# Reading a minibinder interface with an HD domain protein

The target is an HD domain protein.

Target sequence: MLKLIKALVISMKAHKGQKDKAGKKYIFHPIKVAMLSKGYKTKIVALLHDVIEDSEVTIEDLSKHFDEDIVLAIDCITKKGQDYQEYLNIVKNNELARKVKIADLTHNSNLNRLEKITEIDRMRKEKYLKAIEFLRN

Starting minibinder sequence: MTAAQRAELIRLSFRYVKFIEQAAGKGISEEDFEDEEEAADAIVKLIKAGGKGPEEAIAALEKFVKKMEKKHPSFFENADEESKADEGDDQDF

Folding the sequences together gives this model.
Amino acid sequence: MLKLIKALVISMKAHKGQKDKAGKKYIFHPIKVAMLSKGYKTKIVALLHDVIEDSEVTIEDLSKHFDEDIVLAIDCITKKGQDYQEYLNIVKNNELARKVKIADLTHNSNLNRLEKITEIDRMRKEKYLKAIEFLRN
Amino acid sequence: MTAAQRAELIRLSFRYVKFIEQAAGKGISEEDFEDEEEAADAIVKLIKAGGKGPEEAIAALEKFVKKMEKKHPSFFENADEESKADEGDDQDF
Repeated sequence: MLKLIKALVISMKAHKGQKDKAGKKYIFHPIKVAMLSKGYKTKIVALLHDVIEDSEVTIEDLSKHFDEDIVLAIDCITKKGQDYQEYLNIVKNNELARKVKIADLTHNSNLNRLEKITEIDRMRKEKYLKAIEFLRN
Repeated sequence: MTAAQRAELIRLSFRYVKFIEQAAGKGISEEDFEDEEEAADAIVKLIKAGGKGPEEAIAALEKFVKKMEKKHPSFFENADEESKADEGDDQDF
């Protein structure tokens, strides 16, 4: 629990003032991904999975507070300009990152959270479902 | 911190996380999120102190959790039962 609330508070500060596509506080995205994730370490990775991409938080910052397996999973799930399939391979080879990415894609594939659904959104959902299938197998 | 302080911090932290999860699922006003800032700031202070002197964080969490239990009682249904099932906190702050 204490590591979990630490991760939550770090994530909340990192995403302060950020909004999602629907205009909601961005912090609700990593919280919802953590709710879909089972296991204490998986939930920590879920809460922090976008902080490197979306804020000034670094791997070094996270290493001060979290174990190596958690930090490595966050590093793996952070896309760094790889080709999409190469990125999914990196994620698949890390068990914590794999579980979190499946939860992330599951949440992102839920079109009911959007006020207006476009054809681009439907195409994006299809891509996410294929990625989920790949990560599960 | 003492074992009693650690146990109280864990209990309050679970209720805080439970509230935030329910808020994410059900939606709450922006005003409720402003009220959580004091608790979050106290937790940041405890992190910077390496877990030393938890009294301020315990007090801030208790104040926030108590307010939200009064304002949104349905968010905390079964929270006591769930906290007993959630053991496996590997390290202190």

All structures and changes in binding described here are computed predictions, not laboratory measurements.

## The helices and the tail

Q: What does p.Leu9Ala, in the binder's first helix, do to the starting design?

A: It is predicted to weaken binding greatly. Binder Leu9 rests against target Leu2, and with alanine there the binder can no longer be placed reliably. A methyl group is probably too short to maintain this hydrophobic contact.

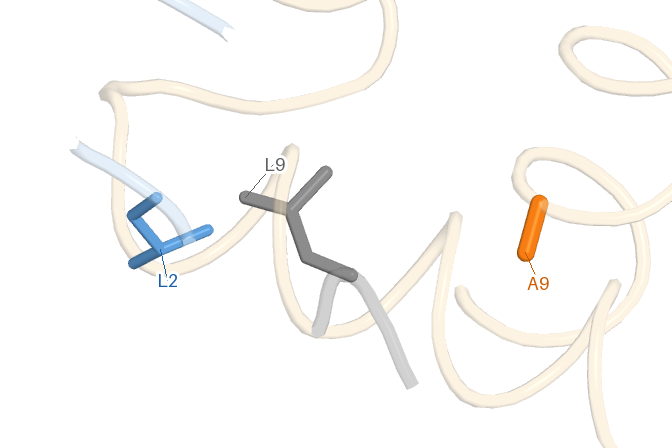
Binder p.Leu9Ala is overlaid on the starting pose near target Leu2, with the old side chain gray, the new one orange and the target blue. Only one of the repeated predictions is pictured each time, with dashes for its possible hydrogen bonds; a bond that most other predictions lack is treated as absent in the text.

Q: How does p.Ala40Glu + p.Leu61Val, in the second and third helices, fare?

A: This mutant is a much poorer predicted binder, with no dependable placement. Originally, binder Ala40 grazes target Val9 and binder Leu61 grazes target Ile5. Glutamate may force a charge against a nonpolar surface, and valine may leave a gap, but their effects cannot be separated.

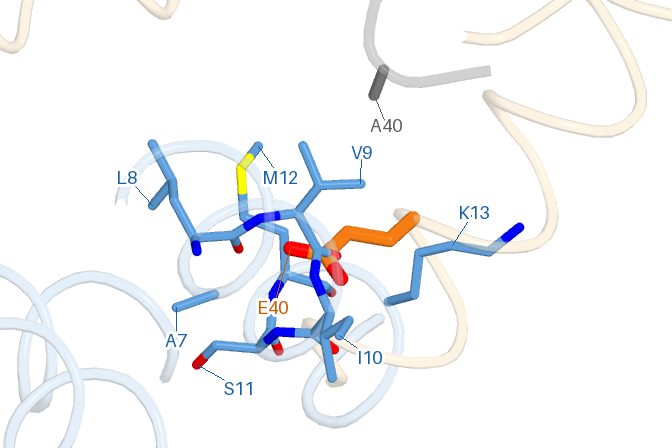
Binder p.Ala40Glu is overlaid on the starting pose near target Val9, Met12 and Lys13.

Q: What about p.Ile20Gly + p.Gln91Asn, in the first helix and the tail loop?

A: Binding is expected to be far weaker, and the mutant's position is uncertain. Binder Ile20 had lain against target Leu8 and Ile31, and binder Gln91 against target Lys3. Glycine removes a hydrophobic side chain and tends to loosen helices, while asparagine has less reach than glutamine. Either could contribute.

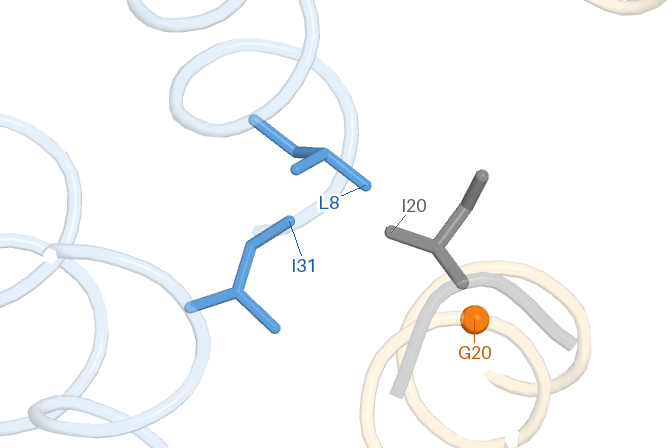
Binder p.Ile20Gly is overlaid on the starting pose beside target Leu8 and Ile31.

Q: What happens with p.Ile20Ser alone?

A: It too is predicted to weaken binding sharply, leaving no trustworthy arrangement of the complex. Here position 20 is isolated. Small, polar serine presumably cannot replace the greasy surface that isoleucine offers to target Leu8 and Ile31, and the same would hold for glycine.

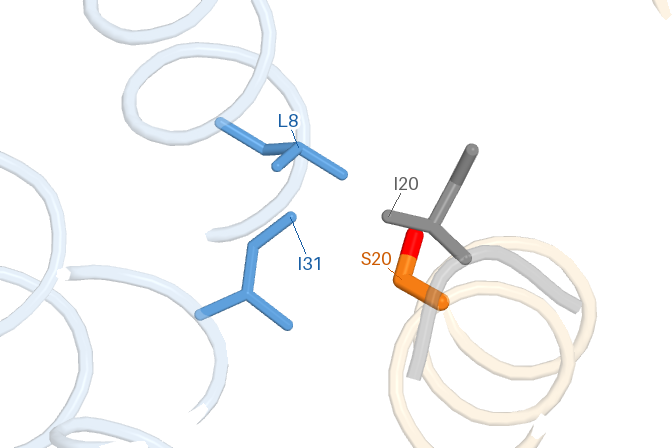
Binder p.Ile20Ser is overlaid on the starting pose beside target Leu8 and Ile31.

Q: How does the first helix respond to p.Leu9Trp?

A: The mutant is expected to be a much weaker binder. The leucine's contact with target Leu2 gives way to a complex too uncertain to interpret. Since both alanine and tryptophan do badly, this site seems to depend on size and shape as well as hydrophobicity.

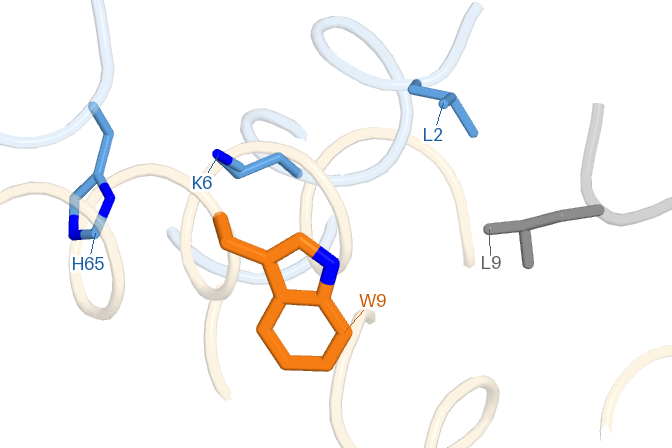
Binder p.Leu9Trp is overlaid on the starting pose near target Leu2, Lys6 and His65.

Q: What does p.Arg6Val do, one turn earlier in that helix?

A: It makes a far poorer predicted binder, with no clear docking position. Binder Arg6 only brushes target Leu2, so the contacts do not explain a loss this large.

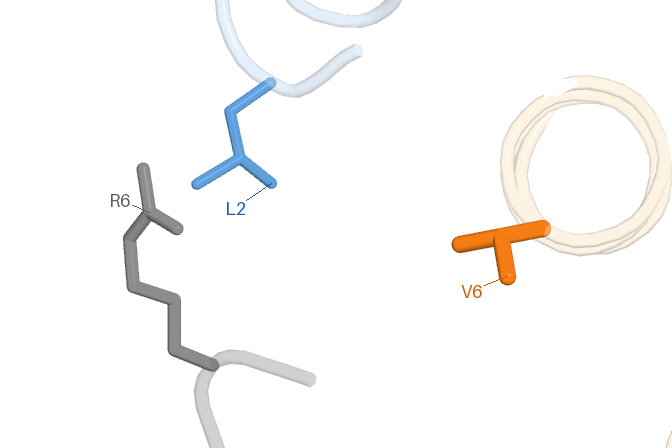
Binder p.Arg6Val is overlaid on the starting pose near target Leu2.

Q: And p.Asp89Leu, in the tail?

A: It is predicted to weaken binding severely, and the binder's placement becomes unreliable. Binder Asp89 has only glancing contact with target Lys3 and Tyr40. An acidic group may suit the neighborhood of that lysine better than leucine does, though no salt bridge is seen. The starting design remains the best design so far.

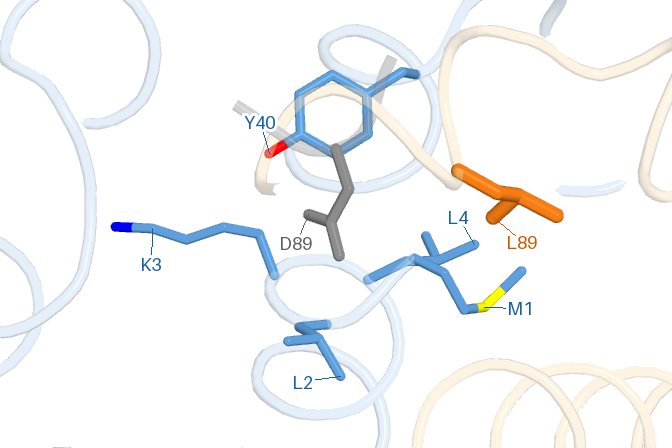
Binder p.Asp89Leu is overlaid on the starting pose near target Lys3 and Tyr40.

Q: What follows from p.Asp86Tyr, in the fourth helix?

A: It is predicted to strengthen binding greatly, and the mutant becomes the best design so far. The aspartate hardly reaches target Met1, whereas the tyrosine lies against both Met1 and Leu4. An aromatic ring likely covers these nonpolar side chains better than a short, charged group can. The gain comes despite the loss of a salt bridge between binder Glu30 and target Lys25.

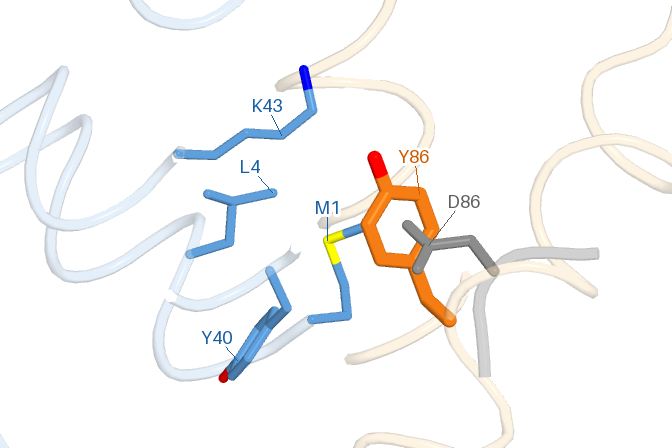
Binder p.Asp86Tyr is shown with target Met1, Leu4, Tyr40 and Lys43.

## Along the first helix

Q: With Tyr86 in the binder, what does p.Glu21Phe + p.Asp89Glu, in the first helix and the tail, do?

A: The mutant is a much better predicted binder, and both mutations are carried forward. Binder Glu21 met only target Met35, but Phe21 nestles among target Ile31, Ala34, Met35 and Leu47. Binder residue 89 keeps its charge and its contact with target Tyr40. Elsewhere, binder Val17 reaches target Leu4, and the backbone of binder Phe93 forms a hydrogen bond to target Lys3. A ring filling a hydrophobic patch is a plausible explanation, although neither mutation is tested alone.

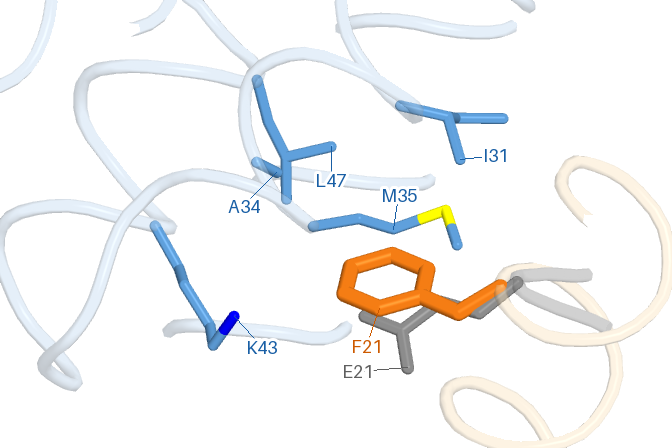
Binder p.Glu21Phe is shown with target Ile31, Ala34, Met35 and Leu47.

Q: How does p.Ser13Phe + p.Glu89Val, again in the first helix and the tail, compare?

A: It is expected to bind far more weakly than the best design so far. Binder Phe13 touches target Met1 and Ile5, as the serine did, but binder Leu9 loses target Leu2, and binder Ile10 loses target Met1 and Leu2. The bulky ring may prop this end of the helix away. Binder Val89 also gives up target Tyr40 and merely skims Met1, while binder Asp90 gains contact with target Lys3, including a hydrogen bond to its backbone. Either mutation could be responsible.

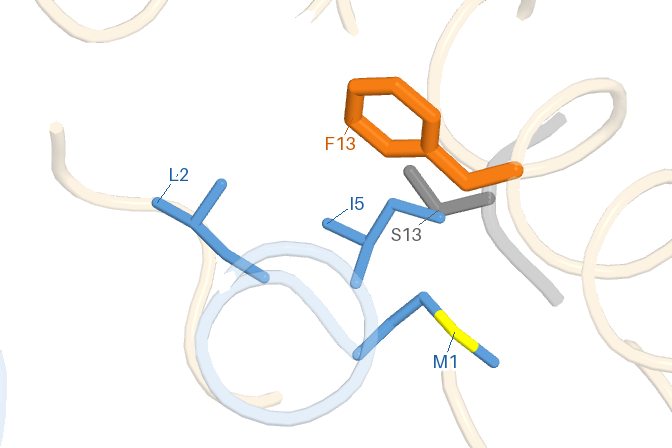
Binder p.Ser13Phe is shown with target Met1, Leu2 and Ile5.

Q: What is the effect of p.Leu9Pro + p.Ile20Trp, both in the first helix?

A: The pair is predicted to weaken binding greatly. Binder Pro9 makes no lasting contact where leucine met target Leu2. Nearby, binder Ile10 loses target Met1 and Leu2, and binder Ser13 loses target Met1, which would fit proline's tendency to disrupt helices. Binder Trp20 keeps target Leu8 but trades Ile31 for Met12 and Phe28, and binder Phe33 picks up target Lys25. Whether tryptophan would be tolerated alone remains open.

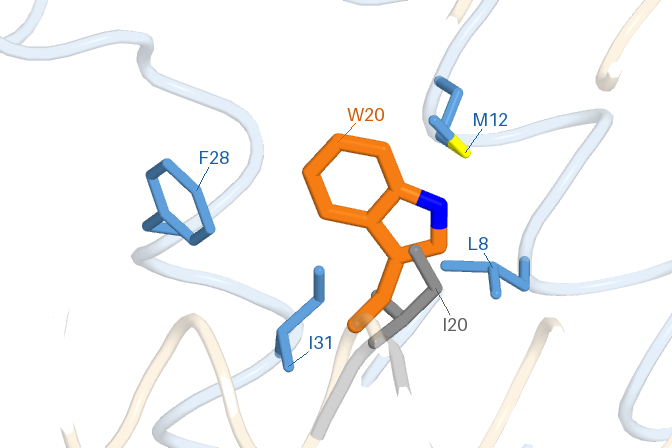
Binder p.Ile20Trp is shown with target Leu8, Met12, Phe28 and Ile31.

Q: What does p.Ser13Gly do on its own?

A: It gives a poorer predicted binder. Serine sits against target Met1 and Ile5, which glycine scarcely reaches. Binder Tyr16 and Ile43 also lose target Ile5, and binder Ala40 loses target Val9, although binder Val17 gains target Met1 and Leu8. Glycine may leave a gap or make the helix too flexible. Together with the phenylalanine mutant, this suggests that a small side chain suits position 13.

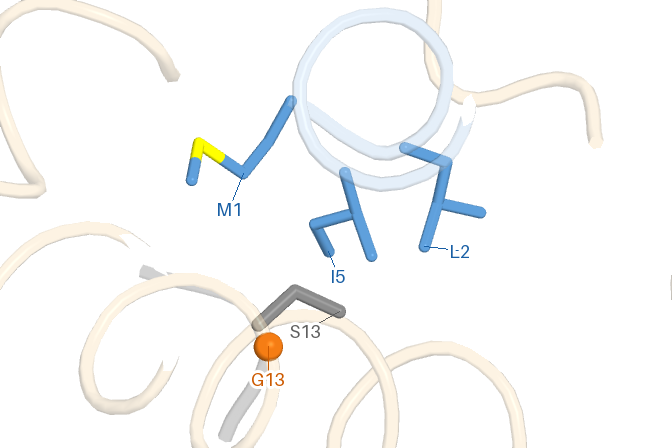
Binder p.Ser13Gly is shown with target Met1, Leu2 and Ile5.

## Along the second helix

Q: What comes of p.Glu36Met, in the second helix?

A: The mutant is expected to be a stronger binder and becomes the best design so far. Both side chains lean on target Met12, but methionine probably suits that nonpolar partner better because it carries no charge. Binder Ala24, Phe33 and Ala40 gain contacts with target Lys32, Lys25 and Met12, respectively. In exchange, binder Val17 leaves target Leu4, binder Glu30 packs less closely against target Lys25, and binder Asp41 loses a salt bridge to target Lys13.

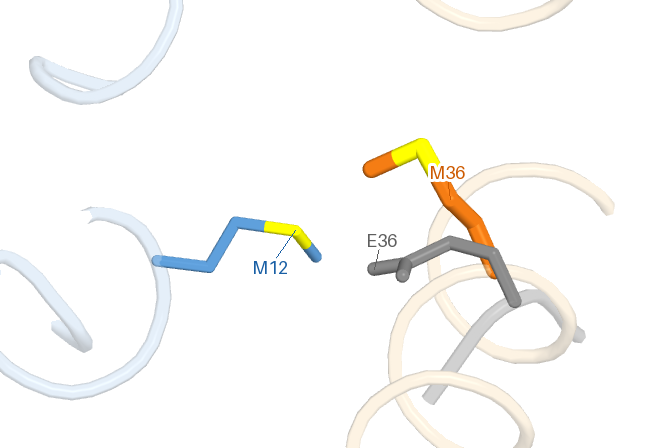
Binder p.Glu36Met is shown with target Met12.

Q: How does p.Glu30Gln, earlier in the same helix, fare?

A: Predicted binding is essentially unchanged, and the mutation is not kept. The salt bridge from binder Glu30 to target Lys25 becomes a hydrogen bond. A neutral polar partner appears to serve this lysine about as well as a charged one.

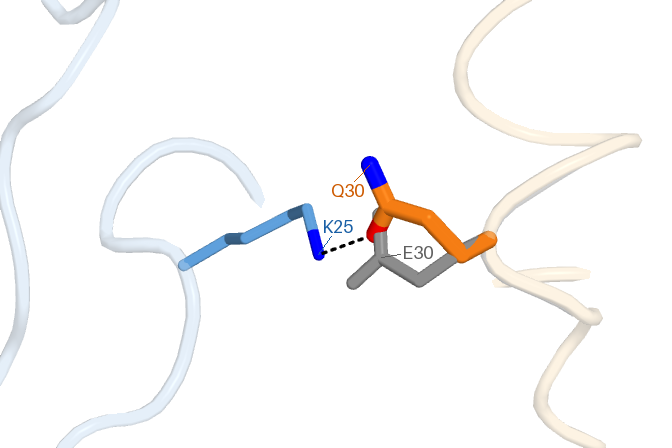
Binder p.Glu30Gln is shown with target Lys25.

## Around the target's amino terminus

Q: What does p.Ile10Val + p.Ile43Val, in the first and second helices, do?

A: The mutant is expected to bind about as well as the best design so far, which stays in place. Each side chain is one carbon smaller. Binder Val10 keeps target Leu2 but loses Met1, and binder Val43 keeps target Val9 but loses Ile5. Binder Val44 now also meets target Val9, perhaps making up some of the difference.

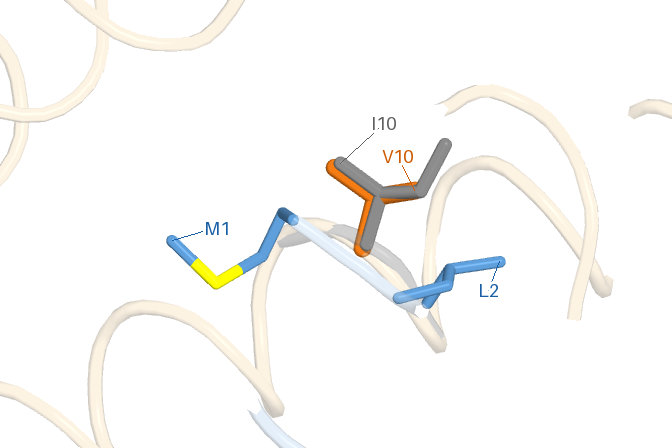
Binder p.Ile10Val is shown with target Met1 and Leu2.

Q: And p.Phe14His + p.Ser83Ala, in the first and fourth helices?

A: This is a comparable predicted binder, and neither mutation is carried forward. Binder His14 lies against target Met1 as phenylalanine did, suggesting that a more polar ring can do the job. Binder residue 83 has no persistent contact with the target in either form.

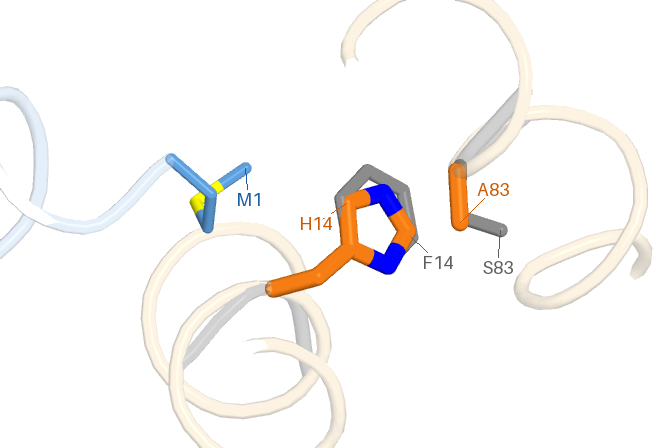
Binder p.Phe14His + p.Ser83Ala is shown with target Met1.

Q: What happens with p.Val17Ile + p.Ile43Val, in the first and second helices?

A: Predicted binding stays about level, and the pair is not kept. Binder Ile17 retains target Ile5 and adds Leu4, while binder Val43 again keeps target Val9 and loses Ile5. Binder Val44 gains target Val9, and binder Ile47 gains target Ile10. These modest swaps seem to redistribute hydrophobic contact without improving the overall fit.

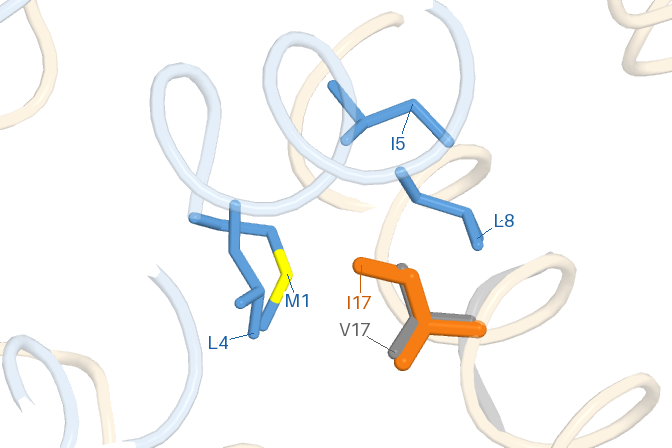
Binder p.Val17Ile is shown with target Met1, Leu4, Ile5 and Leu8.

## The whole interface

The best design overall carries p.Glu21Phe + p.Glu36Met + p.Asp86Tyr + p.Asp89Glu. It is a far better predicted binder than the starting design, and its interface is modelled with confidence.

Final sequence: MTAAQRAELIRLSFRYVKFIFQAAGKGISEEDFEDMEEAADAIVKLIKAGGKGPEEAIAALEKFVKKMEKKHPSFFENADEESKAYEGEDQDF

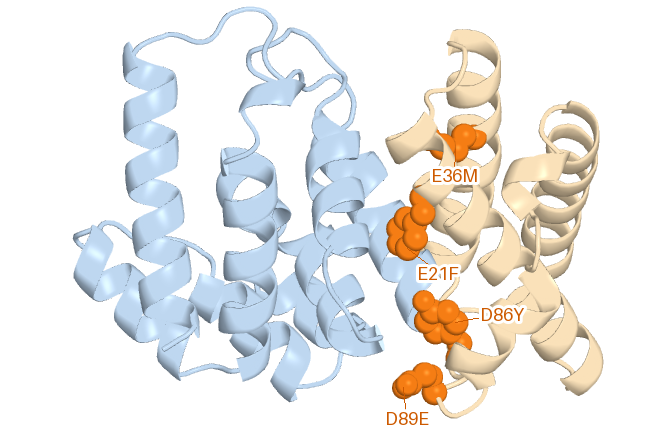
The final complex shows the target in pale blue and the binder in pale orange, with side chains that differ from the start as orange spheres.

The predictions favor a binder that covers the target's nonpolar surface with side chains of matching size. On the binder's first helix, that means leucine at 9 against target Leu2, a small residue such as serine at 13 against target Met1 and Ile5, and isoleucine at 20 against target Leu8 and Ile31.

They also favor replacing acidic residues that face hydrophobic ones. Binder Tyr86, against target Met1, Leu4 and Tyr40, and binder Met36, against target Met12, are each supported by a single mutation. Binder Phe21, against target Ile31, Ala34 and Met35, is supported only together with binder Glu89, beside target Tyr40. Conservative changes at binder positions 10, 14, 17, 30, 43 and 83 appear tolerated in the combinations tried.

The predictions disfavor alanine or tryptophan at binder position 9, glycine at 13, serine at 20, valine at 6 and leucine at 89. Proline at 9, phenylalanine at 13, glycine or tryptophan at 20, glutamate at 40 and valine at 89 are also suspect, though each appears only in a pair. Added hydrophobicity is favored where it fits a nonpolar patch on the target, while binder positions 6 and 89 fare best with charged side chains among those tried.